Substitutions at a nanobody interface with ribosomal protein L21

An aspartate on a helix of the target, the 50S ribosomal protein L21 from Saprospira, was the most distinctive residue of the site, hydrogen bonded to both backbone and side chains of the starting nanobody. All structures and binding effects described here were predicted by a model and should not be taken as experimental findings.

Target sequence: MFKKAKKMIKKDLQKRYEKMEDLFQKFEHRVYGHLEDRLESLESRIDELSDVLNRRLDQLAEQQAPQEEEAAQEETNPSPEEEAPAQDDLCQIKGIGKVMAEQLAAAGIHRFEQLAELGPEDIKALDLEISGFQNRLERYNWQEQAQQFIAES

Starting nanobody sequence: QVQLVESGGGVVQTGDSLMLSCTVSGHSFFLWAYGWFRQTPRKQREFVAAINRNGDKTIYGNSVKGRFTVSRDNAKNMVYLRMNSLKPEDTAVYFCAVDFSLSTISVRPSDYDYWGQGTQVTVSS

Folding the sequences together gives this model.
């Protein structure tokens, strides 16, 4: 009995250590990989913009007609549809203040259901963008509170 | 875990249209941007198209602009690539990928965090 309980505690501690090590490696990979890759992407975009700018300067010197972008370009699709947004007051959740609620809204999280359905990878990625997100979500059990509000509606 | 599964590939003729689908699971689809890339055996992955999390901004590679359309369906957790006026040079393995960034969409493969296994598209002359 005692030996079996001691073995289970060691196995649990080993699983926790492996989980923490995995999270740290993913964090390092995201931070350093994104920095290096963002620099290369910026350099490529600068070259691309330089080419586009030179073409546009030639076109402007000749005429005043509307211009087209020639490289891999961002197209803005008109989005005339606006559904009446079903929005919840996330500040009702303990641990979510007005600043945090605004950051969640900017990330597209407006409803209790959206908060409740976040997965582990979503939480990790949001924590990189929103300071203190994961720590507060876990400390105040935001997803459990969100589920309670969903059940009451 | 995070999974992206492409489907809809196949063998078609020059000038045909084809629609690829990417079924997404294991994360909150509506939060993130998605991209389509393609690869031939002798070349690096080429950017094809990307769509932001709201679906109101798209970016296309020069070689496909005007022929391909990227879209998303948040209710079905799916990303689509409609390919019109296909050419033999469009023959490749097509990949969908997710970018866990809240800011902008990217044309670089290295900015994407998870990738599907790919689906083969072959365009015969």
């Amino acid at each position: 009995m005692f030996k079996k309980a001691k073995k289970m505690i060691k196995k649990d501690l080993q699983k926790r250590y492996e989980k923490m090590e995995d999270l740290f490696q993913k964090f390092e990979h995201r931070v350093y990989g994104h920095l290096e890759d963002r620099l290369e992407s910026l350099e490529s975009r600068i070259d691309e913009l330089s080419d586009v700018l030179n073409r546009r300067l030639d076109q402007l010197a000749e005429q005043q007609a509307p211009q087209e972008e020639e490289a891999a370009q961002e197209e803005t699709n008109p989005s005339p549809e606006e559904e009446a947004p079903a929005q919840d007051d996330l500040c009702q959740i303990k641990g979510i203040g007005k600043v945090m609620a605004e950051q969640l809204a900017a990330a597209g999280i407006h409803r209790f259901e959206q908060l409740a359905e976040l997965g582990p990878e979503d939480i990790k990625a949001l924590d990189l963008e929103i300071s203190g997100f994961q720590n507060r979500l876990e400390r105040y059990n935001w997803q459990e509170q969100a589920q309670q509000f969903i059940a009451e509606s | 875990q995070v999974q992206l599964v492409e489907s809809g590939g196949g063998v078609v003729q020059t000038g045909d249209s084809l629609m690829l689908s990417c079924t997404v699971s294991g994360h909150s689809f509506f939060l993130w941007a998605y991209g389509w890339f393609r690869q031939t055996p002798r070349k690096q992955r080429e950017f094809v198209a990307a769509i932001n999390r709201n679906g109101d901004k798209t970016i296309y590679g020069n070689s496909v602009k005007g022929r391909f359309t990227v879209s998303r369906d948040n209710a079905k957790n799916m990303v689509y690539l409609r390919m019109n006026s296909l050419k033999p040079e469009d023959t490749a393995v097509y990949f969908c990928a997710v970018d866990f960034s809240l800011s902008t969409i990217s044309v670089r493969p290295s900015d994407y965090d998870y990738w599907g296994q790919g689906t083969q598209v072959t365009v015969s002359s």

Numbering runs sequentially along each chain, without an antibody scheme. The aspartate, target Asp122, was engaged by Ser28, Leu31 and Trp32 in CDR1, the binder's first complementarity-determining region. Arg53 in CDR2 bonded to the target backbone at Ala106 and Ala107. In CDR3, Phe100 and Tyr114 rested against target Glu121, Leu102 lay against Ala107, Leu126 and Glu129, and Arg108 and Ser110 reached Asp37. Each trial made substitutions in the best binder so far, called the parent.

The first trial changed serine 28 to isoleucine and isoleucine 105 to proline. As a result, predicted affinity was lost, and the parent was kept. Ser28 had bonded to target Asp122 through both backbone and hydroxyl, whereas Ile105 had no lasting contact. The variant could not be placed reliably on the target. A branched hydrocarbon may have fitted poorly beside the aspartate, or proline may have distorted CDR3.

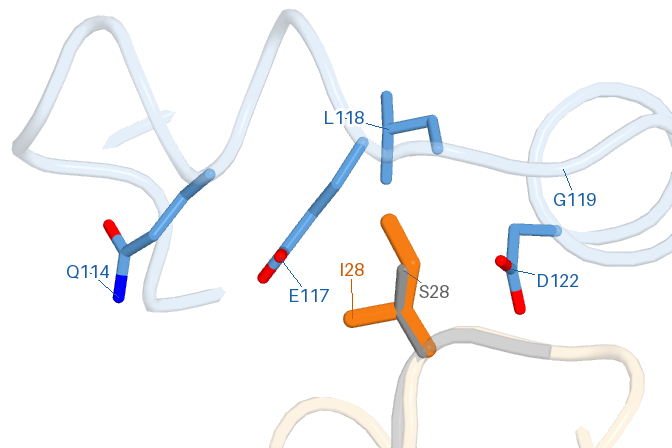
Serine 28 to isoleucine, overlaid on the parent's pose near target Leu118 and Asp122, with the old side chain gray, the new one orange and target residues blue. These views use one predicted model apiece and draw its polar contacts as dashes; only those that persist from model to model count as bonds in the text.

The second trial changed aspartate 99 to leucine and serine 103 to asparagine. This form was predicted to grip the target more tightly and became the parent. Ser103 had grazed target Arg38, but Asn103 made no persistent contact, nor did either residue at position 99. The pose shifted, and the contacts did not explain the gain from these CDR3 substitutions.

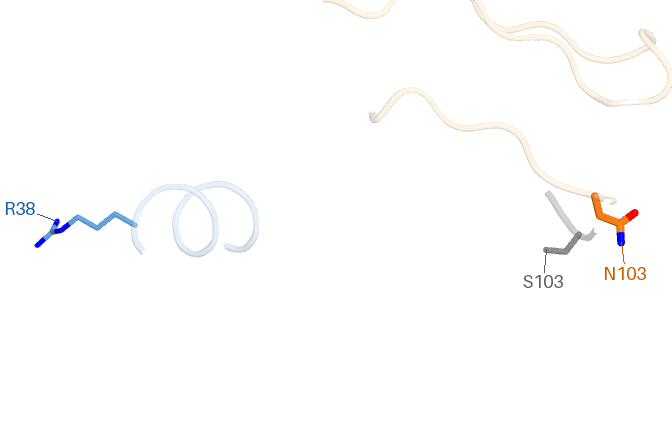
Serine 103 to asparagine, shown with target Arg38.

After serine 28 to arginine and threonine 58 to arginine in the third trial, computed affinity was far lower, and both were discarded. Thr58, in CDR2, had lain outside the interface, and no dependable pose emerged for the variant. Although arginine can pair with aspartate, its length may have prevented the close approach of the binder backbone to target Asp122. An effect of Arg58 could not be excluded.

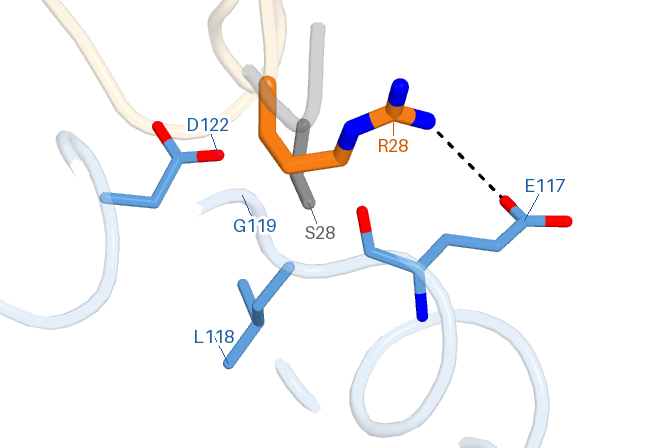
Serine 28 to arginine, beside target Glu117, Leu118, Gly119 and Asp122.

For the fourth variant, carrying leucine 102 to phenylalanine and tyrosine 114 to glutamine, binding was expected to be weaker than the parent's, so the parent remained. The variant's position on the target was uncertain. A rigid ring may have suited the surface at target Ala107 and Leu126 less well than leucine, while glutamine lacked the ring and hydroxyl that Tyr114 had offered to target Glu121.

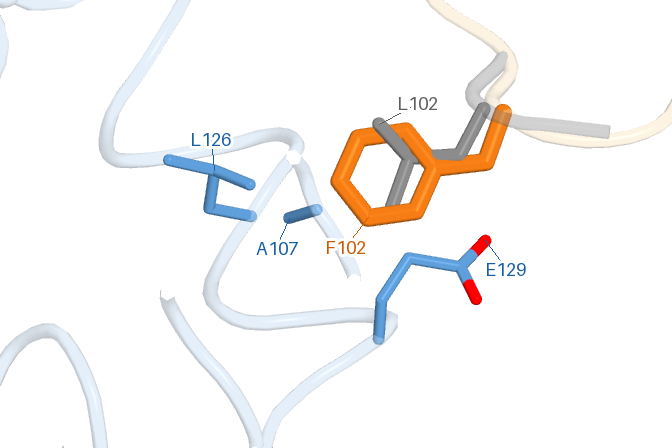
Leucine 102 to phenylalanine, overlaid on the parent's pose near target Ala107, Leu126 and Glu129.

The fifth trial, serine 28 to lysine with tryptophan 32 to arginine, appeared to hurt predicted binding severely and was not carried forward. Trp32 had hydrogen bonded to target Asp122 while packing against it, Ala125 and Leu126. Both substitutions thus replaced partners of the aspartate, and no credible pose was found. Flexible, positively charged chains presumably could not reproduce the fit of the original pair.

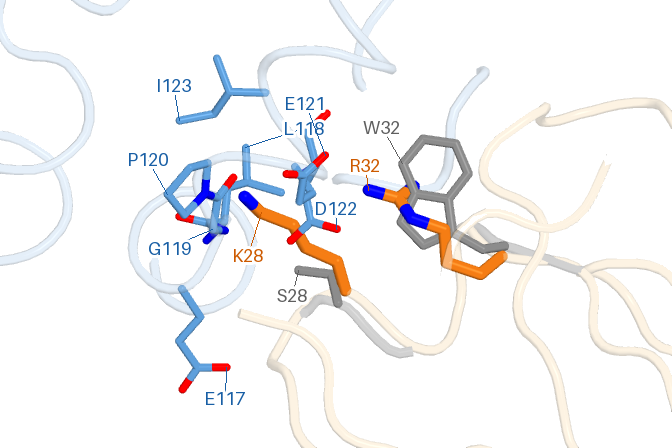
Serine 28 to lysine and tryptophan 32 to arginine, overlaid on the parent's pose along target Glu117 to Ile123.

As a result of arginine 53 to lysine in the sixth trial, predicted affinity was essentially neither gained nor lost, and Arg53 stayed. In a shifted pose, lysine kept a hydrogen bond to the backbone of target Ala107 but gave up the packing there and the bond to Ala106. Either long, basic side chain therefore seemed an adequate donor for this stretch of backbone.

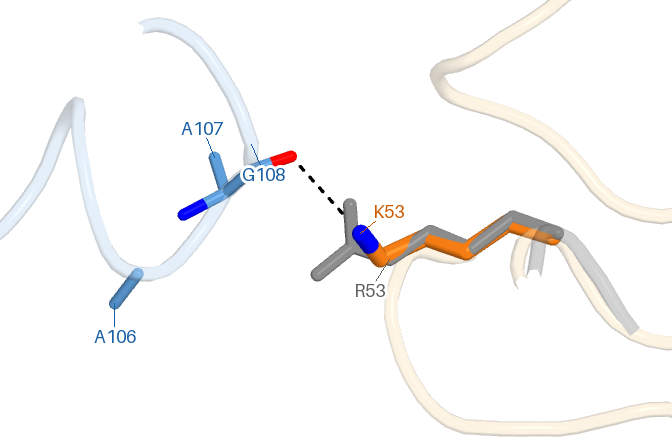
Arginine 53 to lysine near target Ala106, Ala107 and Gly108, with the parent overlaid on the new pose.

In the seventh trial, the histidine 27 to leucine form was modelled as gripping the target more tightly, and it became the parent. His27, in CDR1, had only brushed target Asp122, and Leu27 lightly touched both Glu121 and Asp122 as the pose adjusted. Leucine may have settled better against the carbon portions of these acidic residues, although such faint contacts gave only a partial explanation.

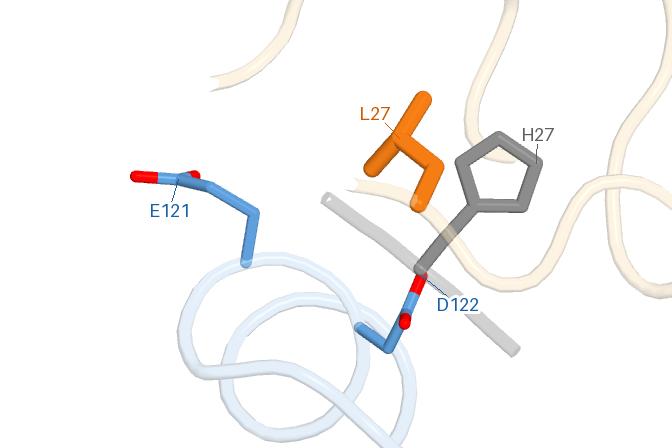
Histidine 27 to leucine, beside target Glu121 and Asp122.

After leucine 27 to arginine in the eighth trial, predicted affinity was much lower, and Leu27 was retained. Leucine's light contacts with target Glu121 and Asp122 gave way to a complex that could not be modelled with confidence. Opposite charge was apparently insufficient here, perhaps because arginine was too long, or too costly to strip of water, where the compact, nonpolar leucine had fitted.

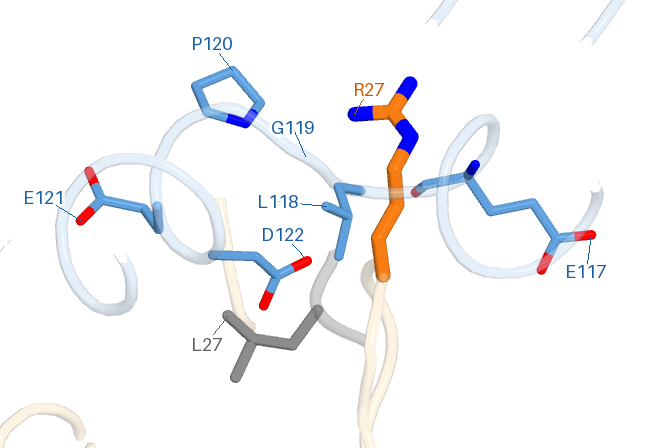
Leucine 27 to arginine, overlaid on the parent's pose along target Glu117 to Asp122.

For the ninth variant, asparagine 103 to threonine, binding was expected to be on par with the parent's, and Asn103 was kept. The pose moved, but neither side chain held a contact with the target, consistent with a position that tolerated different small polar residues.

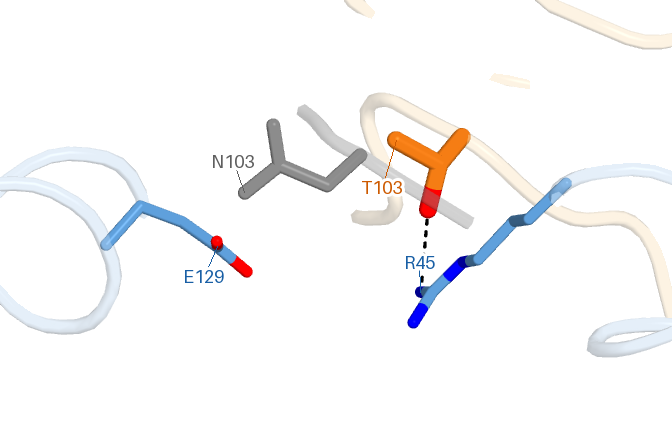
Asparagine 103 to threonine, shown with target Arg45 and Glu129.

The tenth trial, serine 101 to asparagine with leucine 102 to tyrosine, seemed to impair computed binding and was set aside. Position 101 stayed clear of the target. In a shifted pose, Tyr102 preserved the packing against target Ala107, Leu126 and Glu129 and added Ala106, so wider contact did not ensure a gain. As in the fourth trial, an aromatic residue at 102 accompanied a loss, suggesting a preference for leucine, though neither trial isolated it.

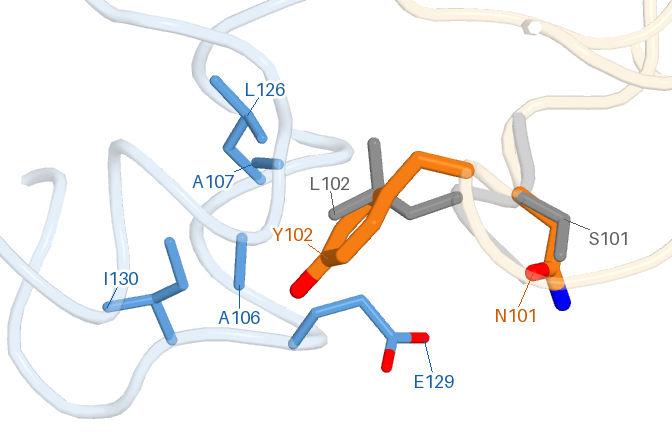
Leucine 102 to tyrosine and serine 101 to asparagine near target Ala106, Ala107, Leu126 and Glu129, with the parent overlaid on the new pose.

The eleventh trial changed arginine 108 to serine, with the result that predicted affinity was neither appreciably gained nor lost. The parent was unchanged. Arg108 had touched target Asp37, Glu40 and Ser41 in the starting design, but those contacts had already lapsed in the parent. Serine formed none as the pose shifted, so there was probably little to lose.

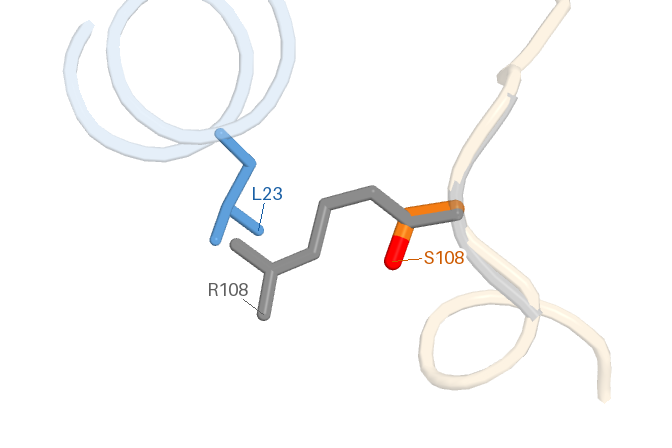
Arginine 108 to serine, shown with target Leu23 and the parent overlaid on the new pose.

The twelfth trial combined serine 28 to alanine with phenylalanine 30 to tryptophan. This form was predicted to hold the target more tightly and became the parent. Ala28 lacked the hydroxyl but preserved the backbone hydrogen bond to target Asp122. Phe30 had rested on target Ile109 and Gln114, and Trp30 extended this packing to Gly108 and Glu117 and also hydrogen bonded to Glu117. The pose shifted, and binder Leu31 lost its packing against target Ile109 and Asp122. The larger indole, with its ring NH donor, plausibly outweighed these losses, but the contributions of the two substitutions were not separated.

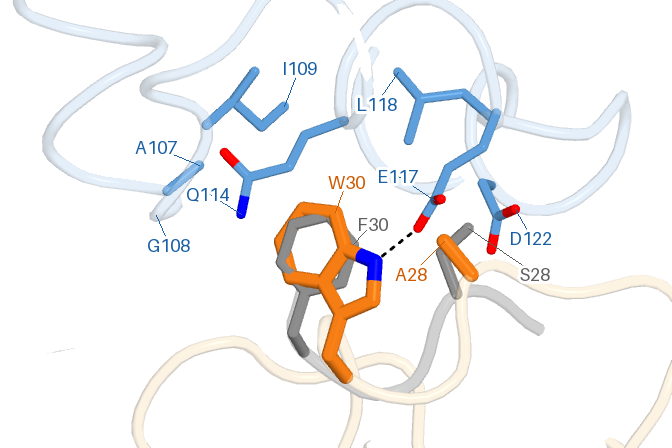
Phenylalanine 30 to tryptophan and serine 28 to alanine, with target Gly108, Ile109, Gln114, Glu117 and Asp122.

After leucine 27 to histidine and alanine 28 to threonine in the thirteenth trial, modelled affinity was far lower, and neither was kept. Leu27 had by then come to pack against target Asp122, which histidine only skimmed. Thr28 kept the backbone bond to Asp122 and added a side-chain bond, yet the pose moved and binder Trp30 lost its packing on target Glu117. The result agreed with the earlier preference for Leu27, and the branching of threonine may also have displaced the loop.

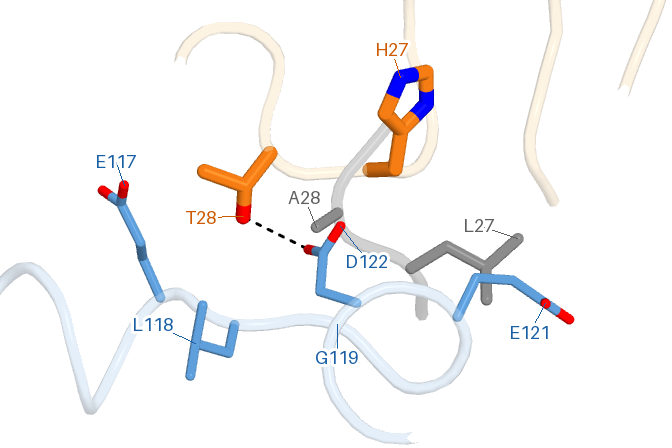
Alanine 28 to threonine and leucine 27 to histidine, near target Glu117, Glu121 and Asp122.

For the fourteenth variant, tyrosine 112 to methionine with tyrosine 114 to histidine, binding was expected to be weaker than that of the parent, which was retained. Position 112 had no stable contact before or after. His114 lost the hydrogen bond and packing that tyrosine had made with target Glu121, and the binder adopted a different pose. The shorter reach of histidine was a plausible cause, although Met112 might have altered the loop.

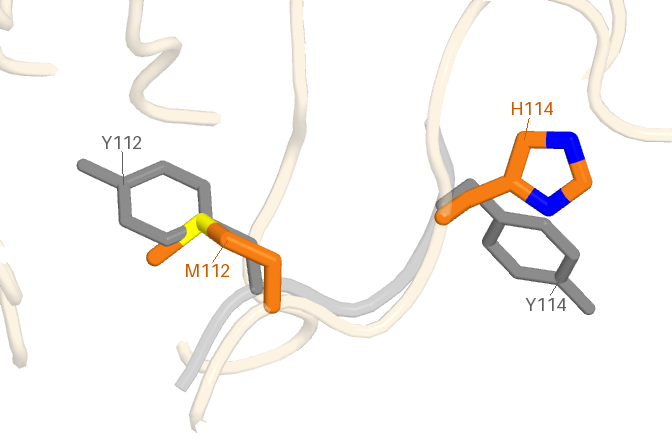
Tyrosine 114 to histidine and tyrosine 112 to methionine, with the parent overlaid on the new pose.

The fifteenth trial, serine 110 to aspartate, seemed neutral for predicted binding and was not adopted. The initial hydrogen bond from Ser110 to target Asp37 was already absent in the parent, and aspartate found no partner in the shifted pose. The added charge probably lay too far from the target to matter.

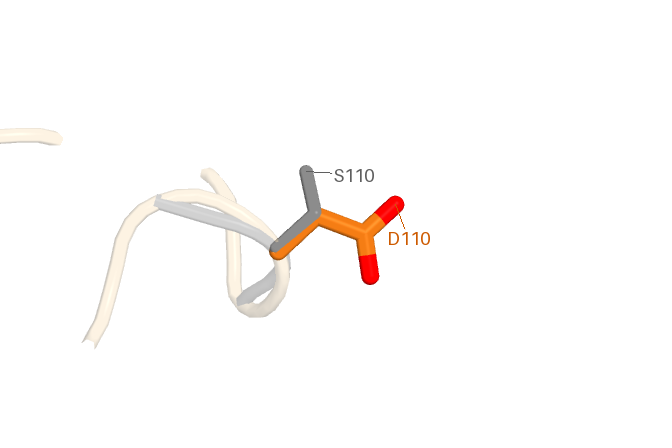
Serine 110 to aspartate, with the parent overlaid on the new pose.

The best design overall came from the twelfth trial and carried histidine 27 to leucine, serine 28 to alanine, phenylalanine 30 to tryptophan, aspartate 99 to leucine and serine 103 to asparagine. It was predicted to bind far better than the starting nanobody, with a confidently modelled interface.

Final nanobody sequence: QVQLVESGGGVVQTGDSLMLSCTVSGLAFWLWAYGWFRQTPRKQREFVAAINRNGDKTIYGNSVKGRFTVSRDNAKNMVYLRMNSLKPEDTAVYFCAVLFSLNTISVRPSDYDYWGQGTQVTVSS

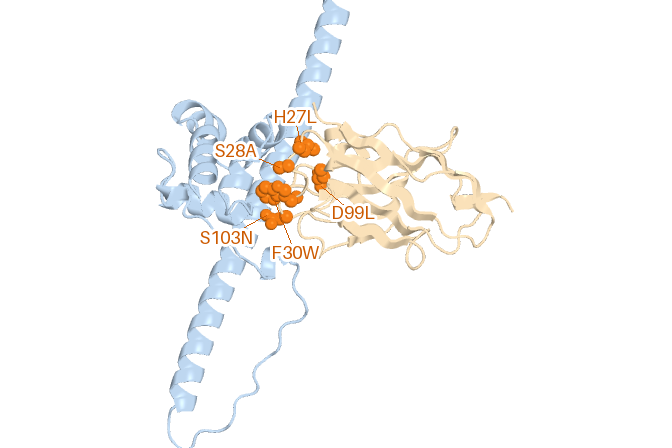
The final complex, with the target pale blue, the binder pale orange and side chains that differ from the start as orange spheres.

Taken together, the predictions favored a binder whose CDR1 fitted closely around target Asp122, with leucine at 27, a small residue at 28 whose backbone could bond to the aspartate, and tryptophan at 32 for hydrogen bonding and packing. In the best design, Trp30 covered target Gly108, Ile109, Gln114 and Glu117, and Leu31 lay against Leu126. Elsewhere the predictions favored arginine or lysine at 53 for the target backbone at Ala107, leucine at 102 against Ala107 and Leu126, and tyrosine at 114 against Glu121, which the untested binder residues Val2 and Phe100 also contacted. Leu99 and Asn103 helped as a pair without steady contacts, while positions 103, 108 and 110 tolerated the single substitutions tried.

The predictions disfavored arginine or histidine at 27 and, on the evidence of paired substitutions only, long or branched residues at 28, aromatic rings at 102, and replacement of Trp32 or Tyr114. Although the site was acidic, every variant that introduced arginine or lysine into CDR1 was predicted to bind far more weakly, suggesting that this surface was better served by close packing and neutral hydrogen bond donors than by added positive charge.